Interviewer: How does a binder fit a surface where aromatic rings and aliphatic side chains lie among histidines, amides and acids? That is the problem posed by this site on an SseB protein N-terminal domain-containing protein from Paenibacillus.

The target sequence is: MDFNILVEKANQQHTDEAFVQLVSEVQRLEEMFLLMSPGNKEVPFFGEEDNKNWMYVYTSYPQLEANAPLIFQESVQLHYVKIPTHELLPWLVQHQDHGIFGIRINEGPFGFWISLTDLRNLISETSERVEQLTTTPDKEQ

The starting nanobody is: QLQLVESGGGLVQAGGSMRLSCAASRNIGYYSMGWHRQAPGKQRELVAYILNDVPNYADSVKGRFTISRDNTKNTVYLQMNSLKVEDTAVYYCAAFDIMTLKTYWGQGTQVTVSS

Predicted starting complex, target first:
Amino acid sequence: MDFNILVEKANQQHTDEAFVQLVSEVQRLEEMFLLMSPGNKEVPFFGEEDNKNWMYVYTSYPQLEANAPLIFQESVQLHYVKIPTHELLPWLVQHQDHGIFGIRINEGPFGFWISLTDLRNLISETSERVEQLTTTPDKEQ
Amino acid sequence: QLQLVESGGGLVQAGGSMRLSCAASRNIGYYSMGWHRQAPGKQRELVAYILNDVPNYADSVKGRFTISRDNTKNTVYLQMNSLKVEDTAVYYCAAFDIMTLKTYWGQGTQVTVSS
Repeated sequence: MDFNILVEKANQQHTDEAFVQLVSEVQRLEEMFLLMSPGNKEVPFFGEEDNKNWMYVYTSYPQLEANAPLIFQESVQLHYVKIPTHELLPWLVQHQDHGIFGIRINEGPFGFWISLTDLRNLISETSERVEQLTTTPDKEQ
Repeated sequence: QLQLVESGGGLVQAGGSMRLSCAASRNIGYYSMGWHRQAPGKQRELVAYILNDVPNYADSVKGRFTISRDNTKNTVYLQMNSLKVEDTAVYYCAAFDIMTLKTYWGQGTQVTVSS
């Protein structure tokens, strides 16, 4: 899946449906890459932009390799953790109301972002939609 | 492991000011530091928190309370101005570990606002 193409399409369409599809493709990834702090590789990197704190995640190693160096003004050794997507996204949402506003995905020329509030909502909606398509009527809620 | 000790509480008249302090036993730079309060008969509620230099406030205290931190002293402050009787509560310092999602709590300090 080429996320740069998906992002360009979403930007041209300017619809909630295009953004929801973009996030649903993120949810289908088996694993993602969480950027860790250069000064402490055991702590996630959180950066301040637009008077908000953000965490940084990548949809693939090539995305991380190409774009993560662009975040820092100086050359630093990059640290990251590869995590199953189904573990990472709920873990990210747990930071709601603790100082992290949202996540930056593939931050760079084709990056996109979502608030933790919206991520929580979209994870719930996408899970319900997938369950409705893949389960028997007796399990549908 | 991380220990938090609140101080600065006491009795104050409505309209007055008070500053709470929370001393931490370790470097607080990687924690979301905050204040919660619990009034008699009510659930504990979030008052304010700060990560990096970005503060956030509950609606009920915006414009009256200011959270700040001093990393050289591993200390977080809550400056409370224009105090109201409804601000009367036990105030708890909290530290949220960004990685483990664990919250550490202080023992609490009583703030009593009299009319």

Designer: All structures and binding outcomes here are computed, with no experimental test behind them. Numbering runs sequentially along each chain, without an antibody scheme.

Interviewer: In the binder's CDR3, Phe96 rests against target His95 and His98, and Leu101 against target Trp91, Gln94 and His95. Would you tag Phe96Tyr with Leu101Ile as better, worse or a tie?

Designer: Far worse, by prediction, so the start remains our template, the best design so far. Tyr96 adds hydrogen bonds to target His95 and the Gln94 backbone, but Ile101 loses His95, and binder Ile98 loses its backbone hydrogen bond to that histidine. The loop may sit differently, though neither change can be blamed alone.

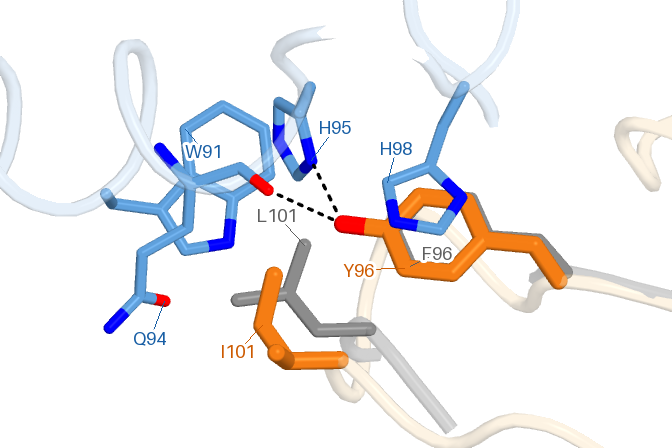
Phe96Tyr and Leu101Ile, with old side chains gray, new ones orange, and target Trp91, Gln94, His95 and His98 blue. In every panel, a dashed line is a polar contact in that particular model; a bond that most other predictions lack is treated as absent in the text.

Interviewer: Binder Tyr30, in CDR1, touches target Asn40 and Val43. Before I order Tyr30Leu, does it hurt binding?

Designer: Yes, predicted binding suffers. Leucine keeps Val43 but loses Asn40, probably because it lacks the ring's reach along this target loop.

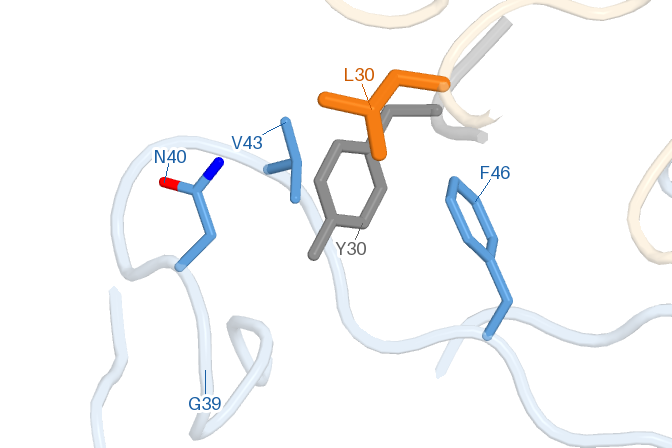
Tyr30Leu beside target Gly39, Asn40, Val43 and Phe46.

Interviewer: Leu51 in CDR2 nestles among target Phe46, Asn53, Gly99 and Ile100, its backbone hydrogen-bonded to Asn53. Is Leu51Asn an improvement or a regression?

Designer: A large predicted regression, with no reliable bound arrangement. An amide is similar in size but probably too polar for a niche lined by phenylalanine and isoleucine.

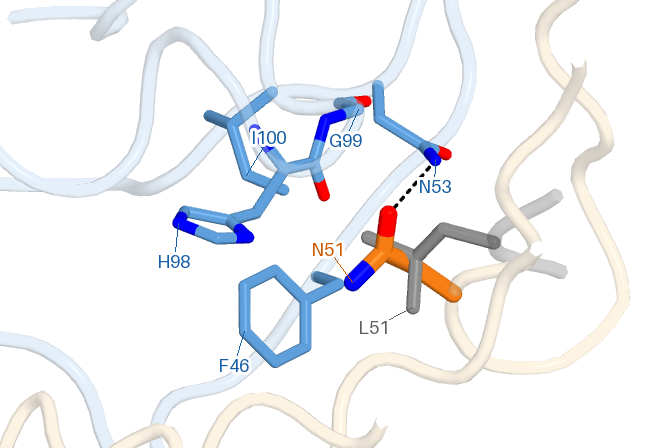
Leu51Asn among target Phe46, Asn53, Gly99 and Ile100.

Interviewer: Leu51Gly removes the side chain from that same niche. Better, worse or tie?

Designer: Far worse in the prediction, and the binder cannot be placed with confidence. Glycine presumably leaves a cavity and loosens the loop.

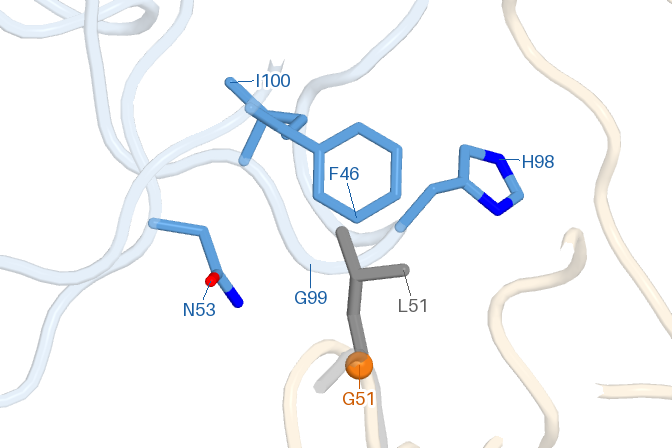
Leu51Gly laid onto the template's pose, near target Phe46, Asn53 and Ile100.

Interviewer: Would Leu101Ser hurt, replacing the binder leucine that lies along target Trp91, Gln94 and His95?

Designer: Yes, modelled binding suffers badly. No dependable complex emerges, but serine is plausibly too small and polar to cover that helix face.

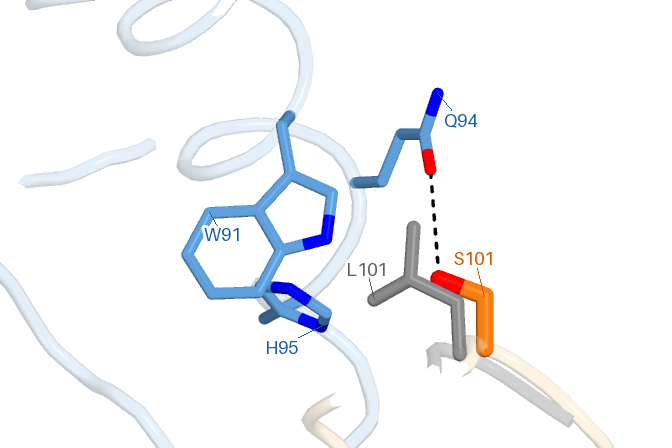
Leu101Ser beside target Trp91, Gln94 and His95.

Interviewer: Ile98 in CDR3 contacts target Pro44, Phe46 and His95, with a backbone hydrogen bond to His95. Does Ile98Gln improve on the template or fall behind?

Designer: Neither; it is predicted to perform on par, and the template stays. Glutamine loses Pro44, keeps the rest and hydrogen-bonds to the backbone of target His98. That polar contact may offset the lost packing.

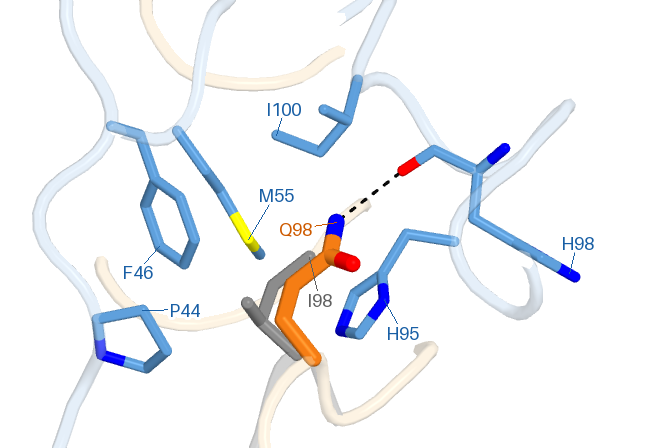
Ile98Gln among target Pro44, Phe46, His95 and His98.

Interviewer: This step pairs Phe96Asn, replacing the binder's ring against target His95 and His98, with Leu101Trp, replacing its leucine on the Trp91 helix. Which tag?

Designer: Far worse, as computed, with no trustworthy placement. Losing the ring could cost packing and tryptophan could crowd the helix, but this step cannot separate them.

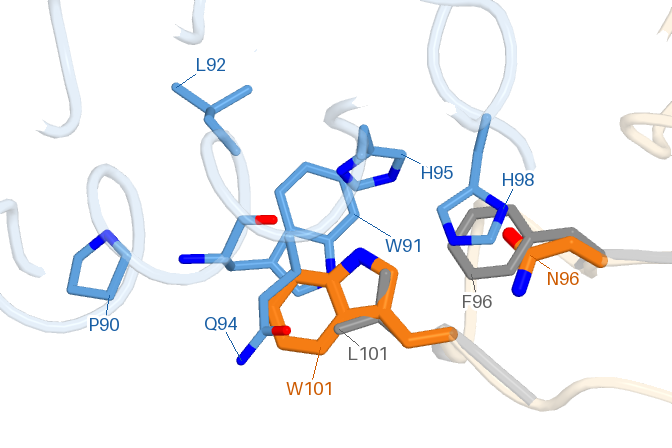
Phe96Asn and Leu101Trp laid onto the template's pose, near target Trp91, Gln94, His95 and His98.

Interviewer: Asn52 in CDR2 touches target Phe46 and hydrogen-bonds to target Asn53. If I order Asn52Arg, do I lose binding?

Designer: Yes, binding is expected to weaken. Arginine still meets Phe46 but drops the hydrogen bond, suggesting that the short amide better matches the distance.

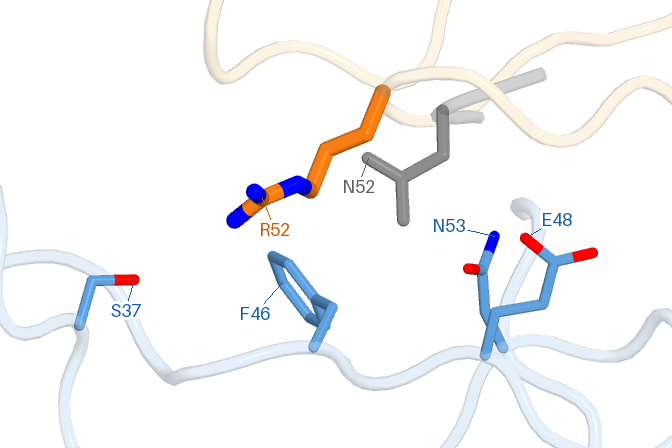
Asn52Arg near target Ser37, Phe46, Glu48 and Asn53.

Interviewer: Take Phe96Asn alone, where the binder's ring meets target His95 and His98. Improvement or regression?

Designer: A severe predicted regression, leaving the bound position uncertain. So this change does damage without Leu101Trp, whose own effect remains unknown. The histidines seem to need a broad surface to lean on.

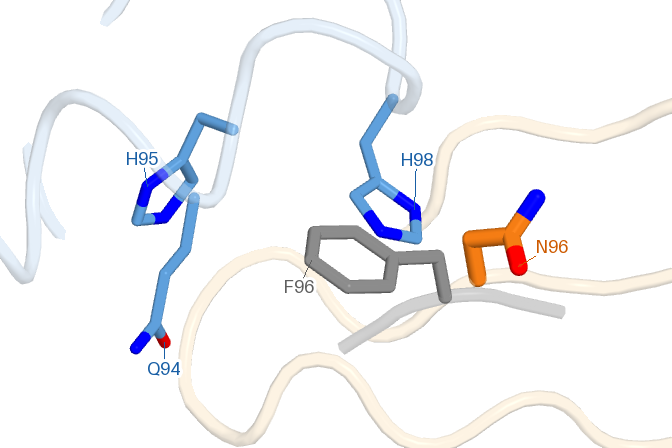
Phe96Asn beside target Gln94, His95 and His98.

Interviewer: Met99 in CDR3 lies against target Pro44, and its backbone hydrogen-bonds to target Trp91. How do you tag Met99Gln?

Designer: Better, by prediction, and it becomes the template. Gln99 keeps Pro44, while the backbone bond is absent from this model, so the contacts don't explain the gain. An amide may simply suit a partly exposed position.

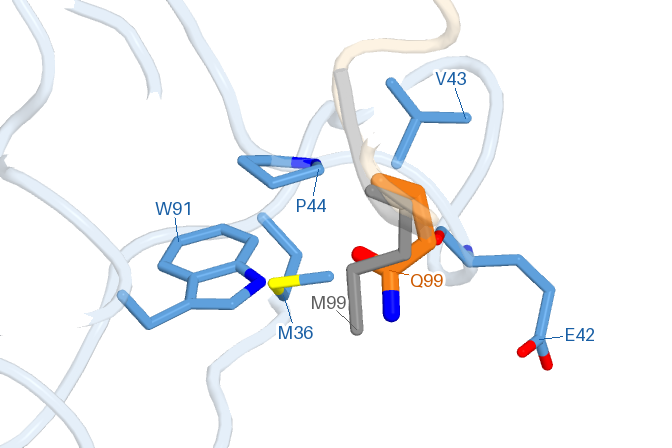
Met99Gln near target Glu42, Pro44 and Trp91.

Interviewer: Binder Tyr49, in CDR2, covers target Asp97, His98 and Gly99, while binder Ile98 meets Pro44, Phe46 and His95. Does Tyr49His with Ile98Gln hurt?

Designer: Yes, predicted binding falls sharply. His49 retains only target His98, Gln98 again trades Pro44 for a hydrogen bond, and binder Leu101 loses target Trp91. Since Ile98Gln alone is about neutral, suspicion falls on the smaller ring at 49, although that comparison uses the earlier template.

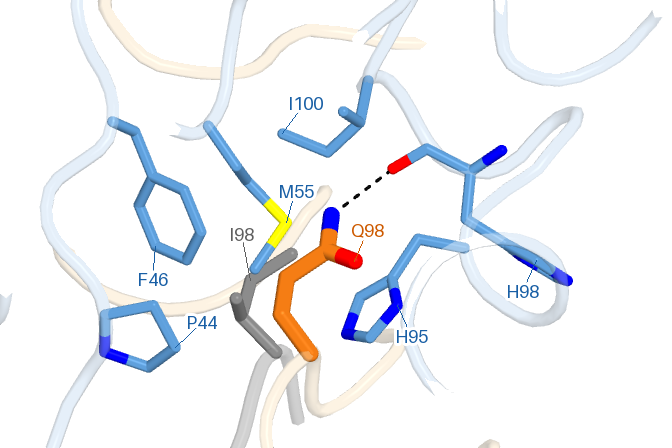
Ile98Gln with target Pro44, Phe46, Met55, His95 and His98.

Interviewer: Leu51Asp changes the binder leucine seated against target Phe46, Asn53, Gly99 and Ile100. An advance or a setback?

Designer: A major predicted setback, without a convincing bound model. Taking a carboxylate out of water is costly, and like asparagine and glycine, it probably cannot replace leucine's hydrophobic packing.

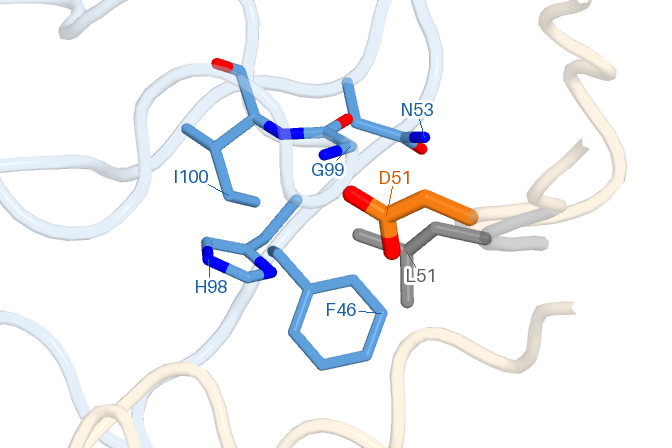
Leu51Asp laid onto the template's pose, among target Phe46, Asn53, Gly99 and Ile100.

Interviewer: Asp53 in CDR2 sits close to target Glu48, also negatively charged. Is Asp53Thr better, worse or a tie?

Designer: Better in the prediction, so it joins Gln99 in the template. Thr53 hydrogen-bonds to Glu48 through both backbone and side chain. The likely benefit is exchanging charge repulsion for a neutral hydrogen-bond donor.

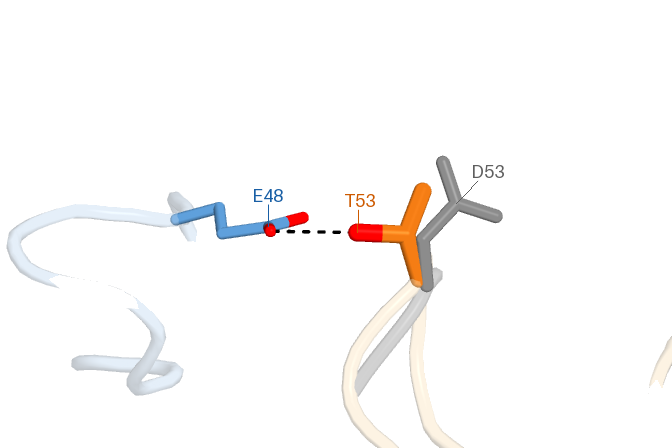
Asp53Thr beside target Glu48.

Interviewer: Gly29 in CDR1 only grazes target Phe46, and binder Ile98 contacts Pro44, Phe46 and His95. Before Gly29Glu with Ile98Leu goes on the order sheet, does it hurt?

Designer: No, it is predicted to help, and both changes enter the template. Glu29 still just brushes Phe46. Leu98 exchanges target Pro44 for Met55, keeping Phe46, His95 and the backbone bond. Leucine's different branching may fit better, but neither change is tested alone.

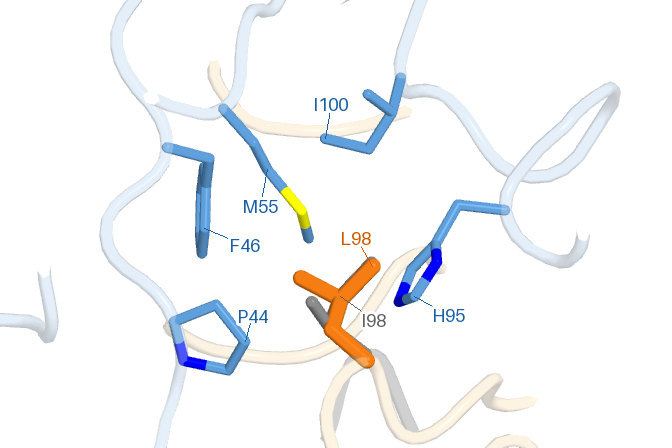
Ile98Leu among target Pro44, Phe46, Met55, His95 and Ile100.

Interviewer: Binder Leu101 still lies across target Trp91, Gln94 and His95. Is Leu101Asp an improvement or a regression?

Designer: A large computed regression. Asp101 hydrogen-bonds to Trp91 and His95, and binder Gln99 gains target Glu42, yet binder Leu98 loses Met55 and His95. The new polar bonds apparently cannot repay the lost packing.

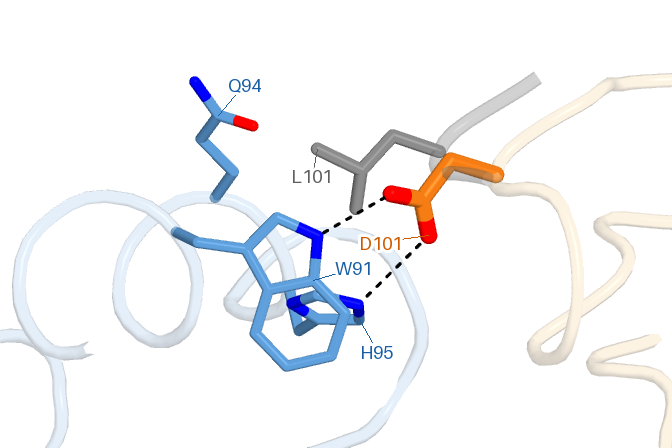
Leu101Asp beside target Trp91, Gln94 and His95.

Interviewer: Which design ranks highest overall?

Designer: The one carrying Gly29Glu, Asp53Thr, Ile98Leu and Met99Gln. It is predicted to bind far better than the start, and its confidently modelled interface includes the bond from the Gln99 backbone to target Trp91.

Its sequence is: QLQLVESGGGLVQAGGSMRLSCAASRNIEYYSMGWHRQAPGKQRELVAYILNTVPNYADSVKGRFTISRDNTKNTVYLQMNSLKVEDTAVYYCAAFDLQTLKTYWGQGTQVTVSS

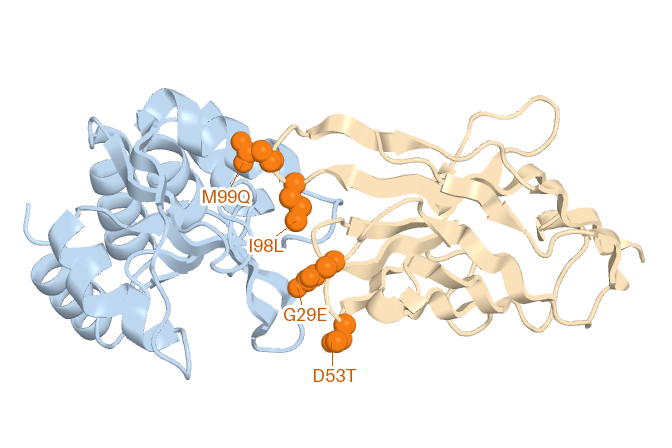
The whole final complex, with the target pale blue, the binder pale orange and side chains that differ from the start as orange spheres.

Interviewer: So what does this target want from a binder?

Designer: The predictions favor hydrophobic anchors: binder Leu51 against target Phe46 and Ile100, binder Leu101 along the Trp91 helix, and binder Phe96 against target His98. They also favor tyrosine's reach at binder position 30, and probably at 49. Position 98 is more tolerant, with leucine reaching target Met55 in the best design.

Around those anchors, they favor neutral polar side chains on the binder: Asn52 for target Asn53, Thr53 for target Glu48, and Gln99 beside target Pro44. They argue against an acid facing Glu48, arginine at 52, and small or polar replacements at 51, 96 or 101, even when those offer new hydrogen bonds.